# Designing a Minibinder for the Exposed Strand of a Class D Beta-Lactamase

A single tryptophan stands out at this site. It lies on a strand at the edge of the target, a class D beta-lactamase from a Xanthomonadales bacterium, and offers a broad aromatic face among charged neighbors. Enzymes of this class break down beta-lactam antibiotics. Every structure and ranking below is computed; no experiment stands behind any of them.

Target sequence: MFRASLNDSLRISAIEQVEFLRRLADGKLPFSEGAQETVRRITIVEAAPGWILHAKTGWATHGAADGKADLGWVVGWLERDGRRWFYALNIDMPDPADAAKRLPLARRLLADIGAFGQRP

Starting binder, a 63-residue minibinder: MSRFRFDKKAGKAYTSEGEELSLRIERDSDGNEVFIIEGPVSYRDDDPEEVYVRLVLYPLEEN

Predicted starting complex, target first:
């Protein structure tokens, strides 16, 4: 097990969320296949010929006394060419308006990496 | 125009806009390699405010 800085709990949580999503995508969670298919379907936020983007946004608050910014989350996977790319993004949200940045940033970074296949 | 780049030796990743991010490579509970990429990025060209991101990403390989 890897242990390091104060950011370890955030990193571990993100990895655990991706592990959960891998099981969901593979139909390996302890639920019926119909239930798992429904959840996979409702996470679709964008689709095009050749790929499907899954995303679920989230919002985590720190304790009020900590004075730390909230965290915005988006987790999901991109399905393309019989392959899946799993991701979890979090951002610092010092302002509630930053929540609108979660999905666009995740999409931009995935596109930048070439996950959608068209680059440039 | 730059592409997003990973420099595993230096522990860095670079966005197409030239933003330098830290890169760590770790393994999940099943032993799969996972990239952990974090640092400040610009949200939009016309917005000088940077957003600190932490991205967990599986490599672009067949699963």
């Amino acid at each position: 097990m890897f242990r390091a800085s104060l950011n370890d709990s955030l990193r571990i949580s993100a990895i655990e969320q991706v592990e959960f999503l891998r099981r969901l995508a593979d139909g390996k969670l302890p639920f019926s296949e119909g239930a798992q298919e429904t959840v996979r379907r409702i996470t679709i936020v964008e689709a095009a010929p050749g790929w499907i983007l899954h995303a679920k946004t989230g919002w985590a608050t720190h304790g009020a006394a900590d004075g730390k910014a909230d965290l915005g989350w988006v987790v999901g996977w991109l399905e393309r060419d019989g392959r899946r790319w799993f991701y979890a993004l979090n951002i610092d949200m010092p302002d509630p308006a930053d929540a609108a940045k979660r999905l666009p940033l995740a999409r931009r970074l995935l596109a930048d990496i070439g996950a959608f296949g068209q680059r440039p | 125009m730059s592409r997003f780049r990973f420099d595993k030796k230096a522990g860095k990743a670079y966005t197409s806009e030239g933003e330098e991010l830290s890169l760590r490579i770790e393994r999940d509970s099943d032993g799969n390699e996972v990239f952990i990429i974090e640092g400040p990025v610009s949200y939009r060209d016309d917005d000088p405010e940077e957003v600190y991101v932490r991205l967990v990403l599986y490599p672009l390989e067949e699963n």

The tryptophan is the target's Trp85. Its strand runs from Arg83 to Asp92, with greasy residues such as Leu89 and Ile91 alternating with more polar ones. Helices flank it, carrying the target's Arg11, Ala14, Ile15, Val18, Arg22, Arg108 and Asp112. The binder lays its own last strand, residues 51 to 58, alongside, and its loops reach the helices. Each variant below is compared with the baseline, the best design so far, which at first is the starting binder.

## 1. Arg54 to Pro

Arg54 sits mid-strand in the binder. Its backbone hydrogen-bonds with the backbone of the target's Asn90, and its side chain forms a salt bridge with the target's Asp92. The replacement is proline.

The variant ranks far lower, and the baseline stands. The model no longer places the binder with any confidence. Proline probably fails here because it cannot supply a strand's full backbone hydrogen bonding and carries no charge for Asp92.

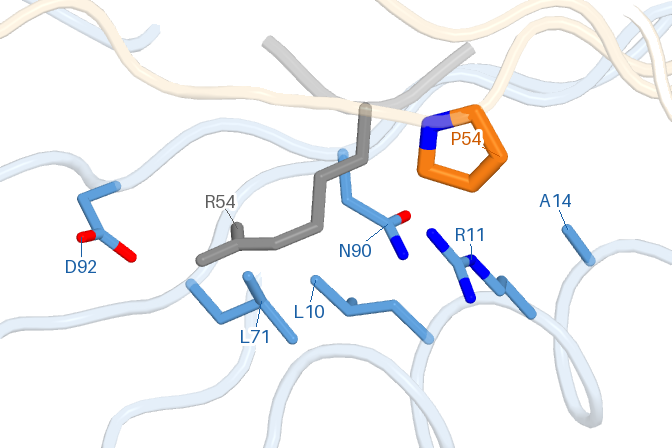
Arg54 to Pro, with the old side chain in gray, the new one in orange and target residues, including Asn90 and Asp92, in blue. Throughout, dashed lines are the polar contacts of just the one model drawn; the description keeps to bonds found in a majority of the models.

## 2. Tyr43 to Phe and Glu62 to Asp

Two binder loop residues change. Tyr43 rests against the target's Lys101 and Leu105, while Glu62 lies along the target's Arg83.

Predicted affinity is essentially unchanged, so the baseline is kept. Phe43 holds both contacts and adds the target's Pro104, whereas Asp62 loses steady contact. The ring seems to matter more than its hydroxyl at position 43.

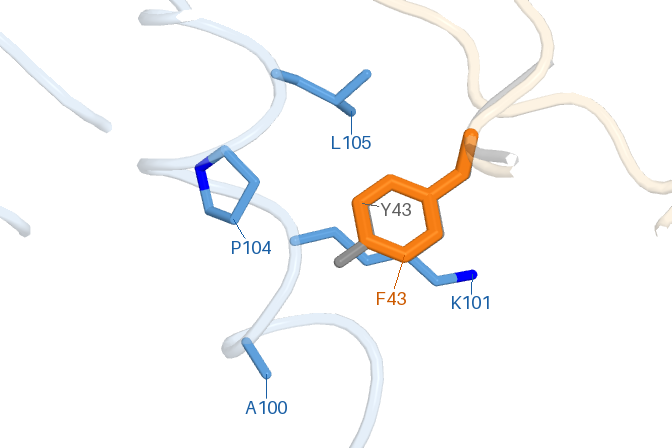
Tyr43 to Phe, beside the target's Lys101, Pro104 and Leu105.

## 3. Asp30 to Trp and Glu62 to Leu

Asp30, in a binder loop, only grazes the target's Glu19 and Arg23. Glu62 again starts against the target's Arg83. Both polar residues give way to large hydrophobic ones.

This variant ranks level with the baseline, which is retained. Trp30 makes only slight contact with the target's Arg22, and Leu62 only slight contact with its Ile113. Added bulk that finds no firm partner likely contributes little.

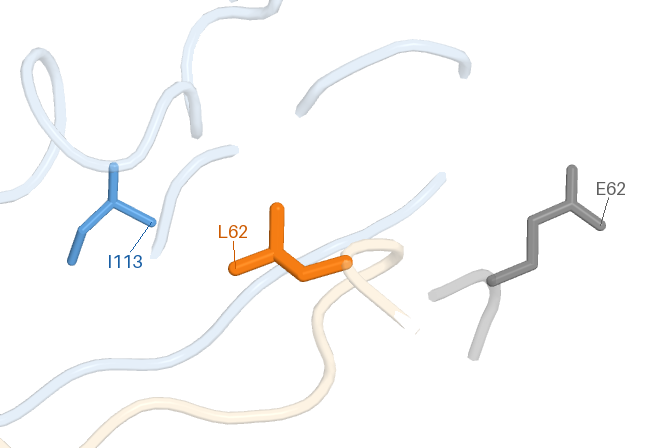
Glu62 to Leu, with the old binder laid onto the new pose, near the target's Ile113.

## 4. Glu26 to Gln and Glu49 to Asp

Glu26, on the binder's third strand, forms a salt bridge with the target's Arg11. Glu49, in a loop, sits near the target's Asp98, a like charge.

The ranking hardly moves, and the baseline remains. Gln26 gives up the salt bridge for a light touch on the target's Ile15, Asp49 has no steady contact, and the binder's Val34 now reaches Ile15. The Arg11 salt bridge appears to be worth little in this prediction.

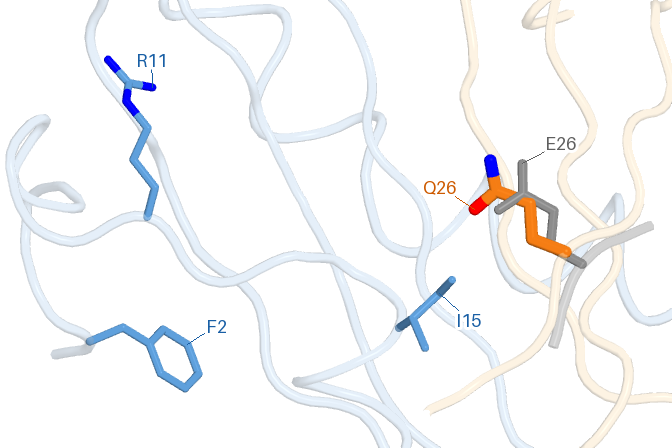
Glu26 to Gln, near the target's Phe2, Arg11 and Ile15.

## 5. Met1 to Lys and Phe6 to Leu

Both residues lie at the fringe of the interface. The binder's Met1 brushes the target's Arg119, and its Phe6 brushes the target's Ile113.

No real change in predicted binding follows, and the baseline carries on. Neither Lys1 nor Leu6 keeps a steady target contact. There was probably little to lose.

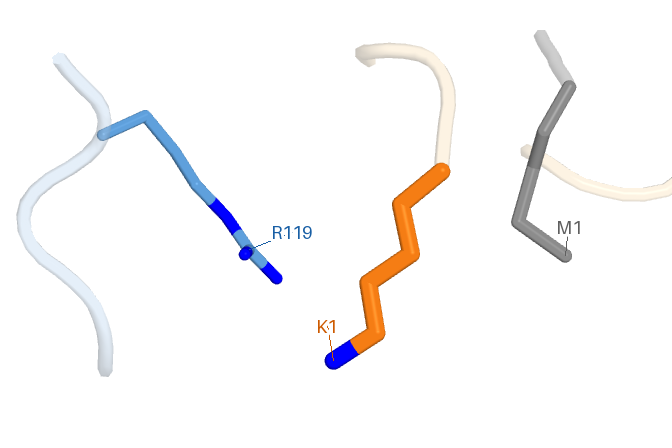
Met1 to Lys, with the old binder laid onto the new pose, near the target's Arg119.

## 6. Arg3 to His and Glu26 to Tyr

Arg3, in a binder loop, lies against the target's Arg119 despite their like charge. Glu26 pairs with the target's Arg11, as before.

The variant ranks about even, so the baseline is not replaced. His3 loses steady contact, while Tyr26 turns to the target's Ile15. An aromatic ring can plausibly trade the charged partner for a greasy one at no clear cost.

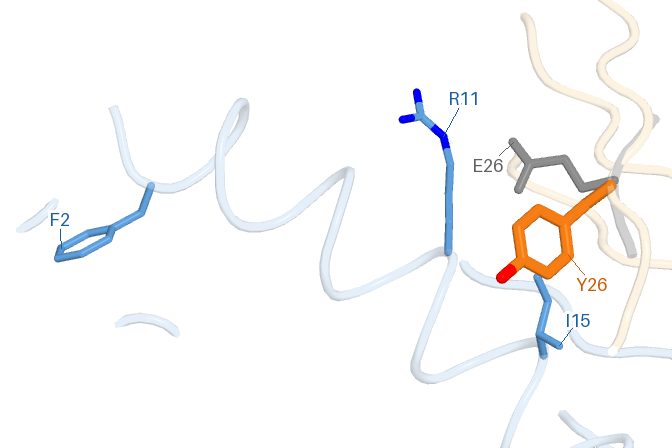
Glu26 to Tyr, near the target's Phe2, Arg11 and Ile15.

## 7. Glu26 to Tyr and Ser29 to Arg

Tyr26 returns with a new companion. The binder's Ser29 hydrogen-bonds to the target's Glu19 through both backbone and side chain.

Again predicted affinity stays put, as does the baseline. Arg29 swaps those hydrogen bonds for a salt bridge with Glu19 but comes near the target's Arg23, a like charge. Tyr26 meets Ile15 once more; elsewhere, the binder's Leu60 gains Arg84 and its Asp28 loses Glu19. The attraction and repulsion around Arg29 may roughly offset each other.

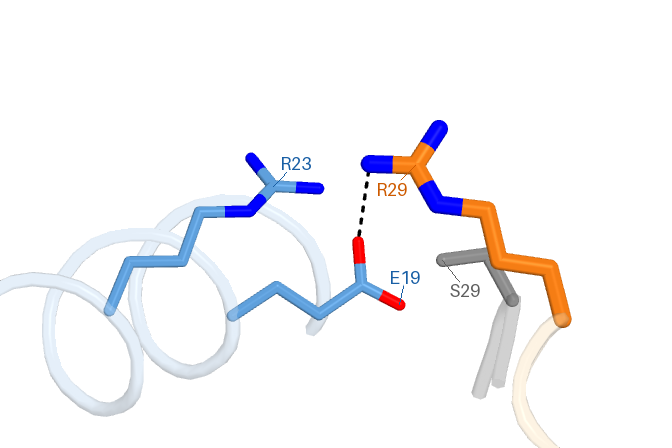
Ser29 to Arg, between the target's Glu19 and Arg23.

## 8. Phe4 to Leu and Ser16 to Pro

Both binder loop residues meet the target's Asp112. Phe4 covers Asp112 and Ile113, and Ser16 hydrogen-bonds to Asp112 through both its backbone and its side chain.

The pair ranks higher and becomes the new baseline. Leu4 keeps both contacts and adds a backbone-to-backbone hydrogen bond with Asp112. Pro16 gives up its hydrogen bonds but still rests on Asp112, while the binder's Glu17 gains a salt bridge with the target's Arg108. That added charge pairing may help, though the two replacements cannot be credited separately.

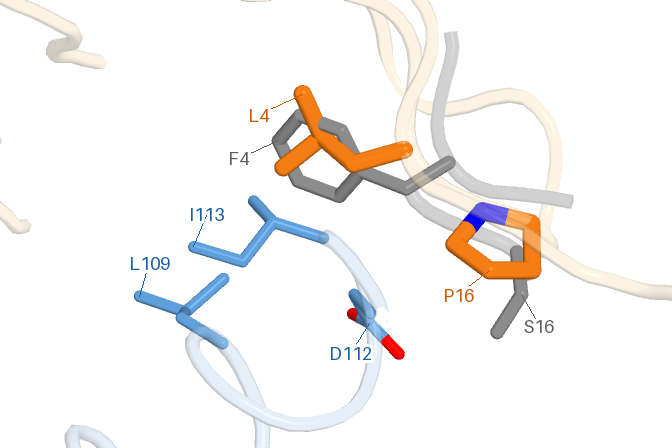
Phe4 to Leu and Ser16 to Pro, around the target's Leu109, Asp112 and Ile113.

## 9. Val56 to Ala

Val56 is on the binder's last strand. Its side chain touches the target's Ala14, Ile15 and Val18, and its backbone pairs with that of Ala88.

Trimming it leaves the ranking about where it was, and the baseline holds. Ala56 keeps the backbone pairing and Ala14 but loses Ile15 and Val18. Small gains by the binder's Arg3 and Glu26, at Gly114 and Ile15, may compensate.

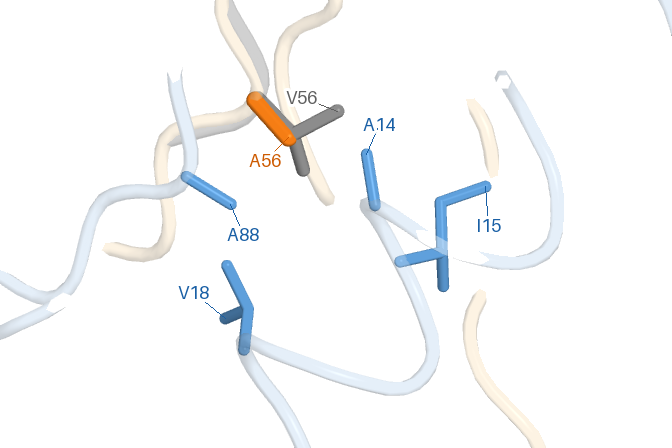
Val56 to Ala, near the target's Ala14, Ile15, Val18 and Ala88.

## 10. Tyr52 to Arg

Tyr52, also on the last strand, makes only slight contact with the target's Asn90, Ile91 and Asp92.

The replacement neither raises nor lowers the ranking appreciably, and the baseline continues. Arg52 gains a backbone-to-backbone hydrogen bond with Asp92, yet no salt bridge appears. The new side chain's charge thus seems largely unused.

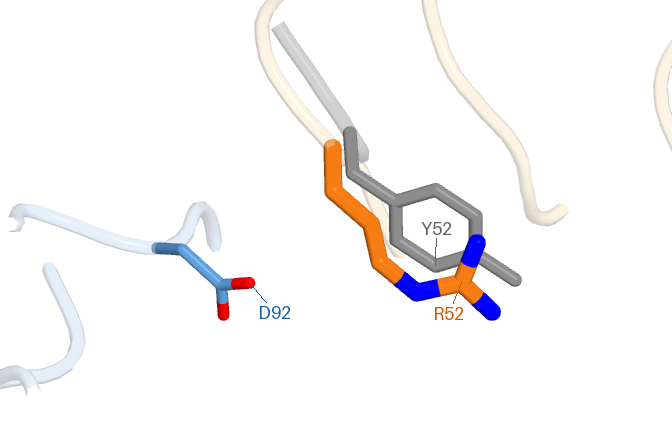
Tyr52 to Arg, near the target's Asp92.

## 11. Arg3 to Asn and Val51 to Ile

The binder's Arg3 now lies loosely near the target's Asp112, Ile113, Gly114 and Gly117. Val51, on the last strand, fits against the target's Ile91 and Leu105.

Together these replacements are predicted to diminish binding, and the baseline stays. Asn3 remains loosely placed, while Ile51 keeps both partners and adds Lys101. The contacts do not explain the drop, and neither replacement can be singled out.

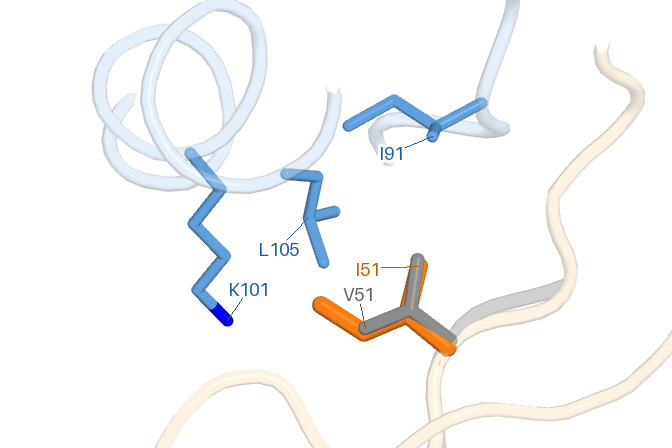
Val51 to Ile, near the target's Ile91, Lys101 and Leu105.

## 12. Glu19 to Asp and Asp30 to Glu

Each acid is exchanged for the other. The binder's Glu19 forms a salt bridge with the target's Arg108, and Asp30 forms one with the target's Arg23.

The variant ranks lower, leaving the baseline in place. Both salt bridges survive, but the binder's Glu17 loses its own with Arg108, and its Val56 loses Ile15. Changed side-chain length may disturb the surroundings; which replacement matters is unresolved.

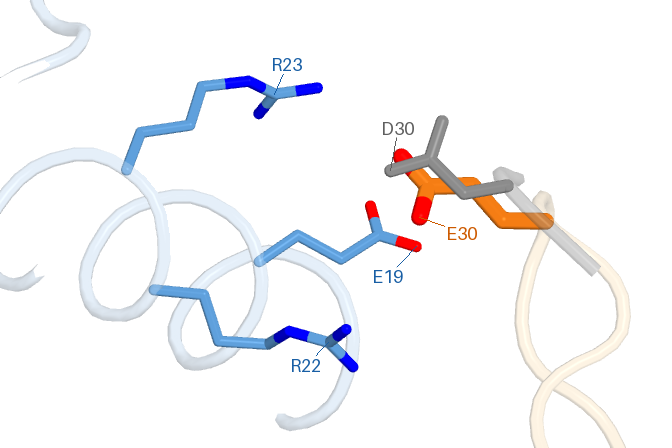
Asp30 to Glu, near the target's Glu19, Arg22 and Arg23.

## 13. Tyr58 to Met and Leu60 to Pro

Tyr58, near the end of the binder's last strand, covers the target's Val18, Arg22 and Phe86, and its backbone pairs with that of Phe86. Leu60, in the loop beyond, leans on the target's Trp85.

Predicted affinity increases, and this variant becomes the baseline. Met58 keeps every one of those contacts. Pro60 keeps Trp85 and adds Arg83 and Arg84. The wider hydrophobic contact at position 60 may contribute, but the pair was tested only together.

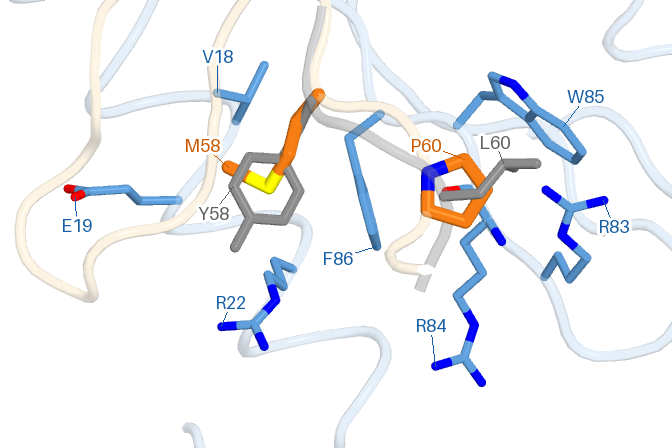
Tyr58 to Met and Leu60 to Pro, across target residues including Arg22, Trp85 and Phe86.

## 14. Leu4 to Phe and Val56 to Pro

Leu4 touches the target's Asp112 and Ile113 and pairs backbone to backbone with Asp112. Val56 touches Ala14 and Ile15 while its backbone pairs with Ala88.

The variant ranks far lower, so the baseline is unchanged. The binder is no longer confidently placed. Proline's inability to sustain full strand pairing is a likely cause, though Phe4 may share the blame.

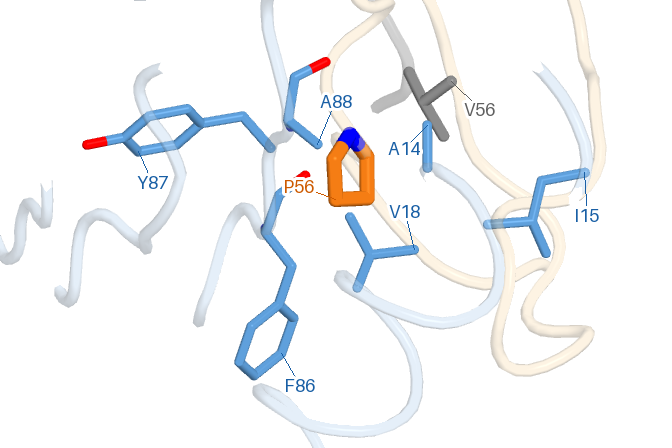
Val56 to Pro, with the variant laid onto the earlier design's pose, near target residues including Ala14, Ile15 and Ala88.

## 15. Tyr52 to Arg

This replacement is repeated on the newer baseline, where Tyr52 still only skims the target's Asn90, Ile91 and Asp92.

The result is another near tie, and the baseline is kept. Arg52 skims the same three residues, while the binder's Val53 gains Leu89. With so little contact either way, side-chain identity probably counts for little here.

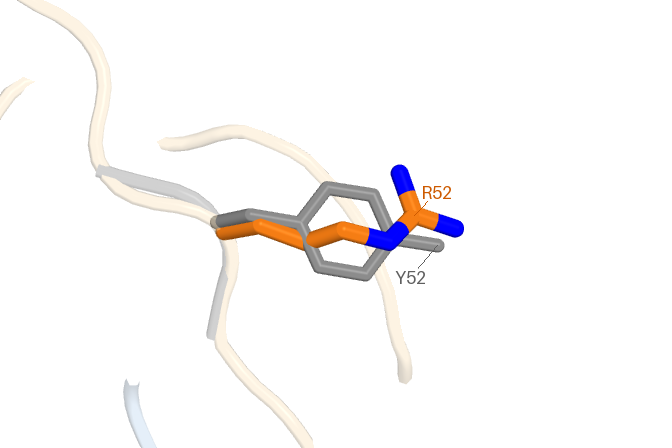
Tyr52 to Arg, with no target residue close enough to be drawn.

## 16. Thr15 to Ile and Pro60 to Arg

Thr15, on the binder's second strand, lightly touches the target's Arg108 and Asp112. Pro60 covers the target's Arg83, Arg84 and Trp85.

This pair is predicted to weaken binding, and the baseline survives. Arg60 leaves Trp85 for Phe86 and Arg22, gaining a backbone pairing with Arg84. Ile15 still makes only light contact. Placing positive charge beside Arg22 is a plausible penalty, but Ile15 is not excluded.

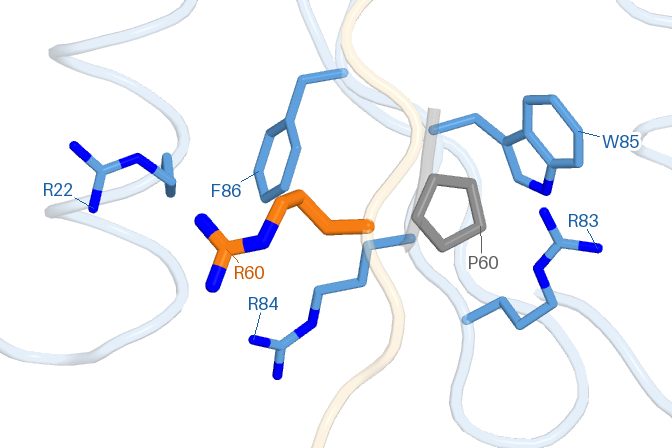
Pro60 to Arg, near target residues including Arg22, Arg84, Trp85 and Phe86.

## 17. Val56 to Ala and Met58 to Pro

Both residues sit on the binder's last strand. Val56 touches Ala14 and Ile15 and pairs with Ala88; Met58 covers Val18, Arg22 and Phe86 and pairs with Phe86.

The ranking falls far below the baseline, which remains. Confident placement is lost again. Ala56 alone was nearly neutral on an earlier baseline, so Pro58, with its limited backbone hydrogen bonding, is the likelier cause.

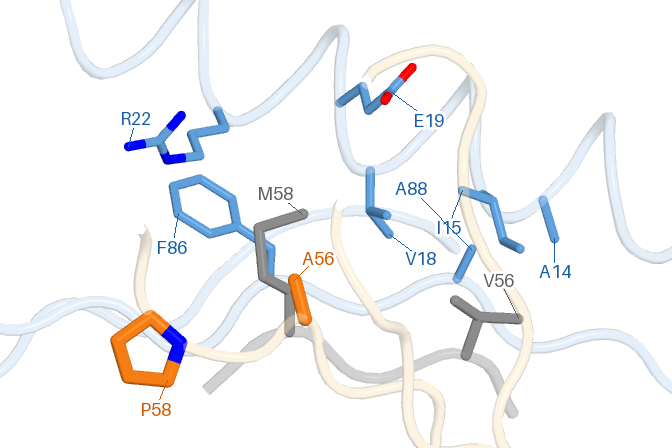
Val56 to Ala and Met58 to Pro, with the variant laid onto the earlier design's pose, near target residues including Ala14, Phe86 and Ala88.

## 18. Leu4 to Met

Leu4 touches the target's Asp112 and Ile113, and its backbone pairs with that of Asp112.

The variant ranks higher and replaces the baseline. Met4 keeps all these contacts, and the binder's Val53 gains Leu89. Methionine's longer, flexible side chain may suit the spot, though the contacts at position 4 itself look the same.

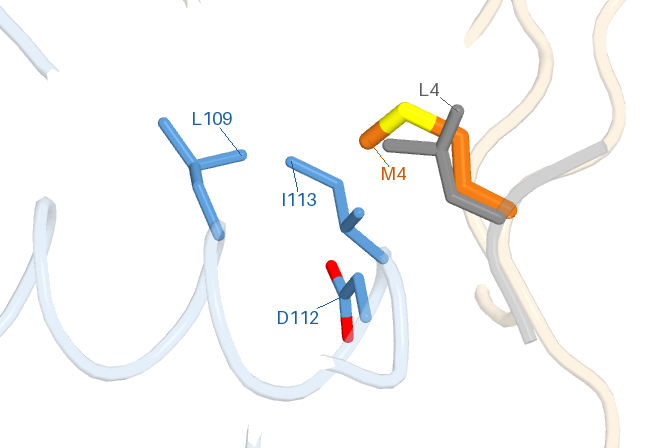
Leu4 to Met, near the target's Leu109, Asp112 and Ile113.

## The best design

The last variant is the best overall. It carries Met4, Pro16, Met58 and Pro60, and it ranks far higher than the starting binder, with a confidently predicted interface.

Final binder: MSRMRFDKKAGKAYTPEGEELSLRIERDSDGNEVFIIEGPVSYRDDDPEEVYVRLVLMPPEEN

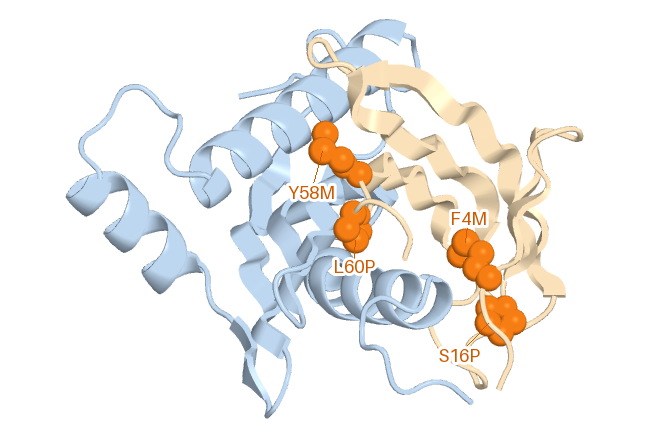
The whole final complex, with the target in pale blue, the binder in pale orange and the side chains that differ from the start as orange spheres.

## What this target wants from a binder

The predictions favor a binder whose last strand pairs cleanly with the target's exposed strand. Positions 54, 56 and 58 carry that pairing, opposite Asn90, Ala88 and Phe86. Every variant with proline at one of them falls far, though only Pro54 was tested alone. Side chains there have more freedom: alanine at 56 is nearly neutral by itself, and methionine at 58 belongs to an improved pair.

Around the strand, positions 51, 53, 55 and 57 offer hydrophobic side chains to the target's greasy patches. Of these, only 51 was varied, and its isoleucine came with another change in a variant that fell.

At position 4, a flexible hydrophobic residue is favored against Asp112 and Ile113, with methionine ahead of leucine in a direct comparison. At position 60, proline against Trp85 looks better than arginine near Arg22, although both were tested in pairs. Proline at 16 also arrived in a successful pair: it suits a loop here, unlike the pairing strand.

Acids at 17 and 19 face the target's Arg108, and keeping glutamate at 19 is the cautious choice. The acid at 26 seems dispensable despite its salt bridge with Arg11. Positions 1, 6, 43, 49, 52 and 62 tolerate the replacements tried, so they are weaker places to seek gains. Above all, the predictions advise against proline in the pairing strand, and suggest caution about adding positive charge beside the target's arginines.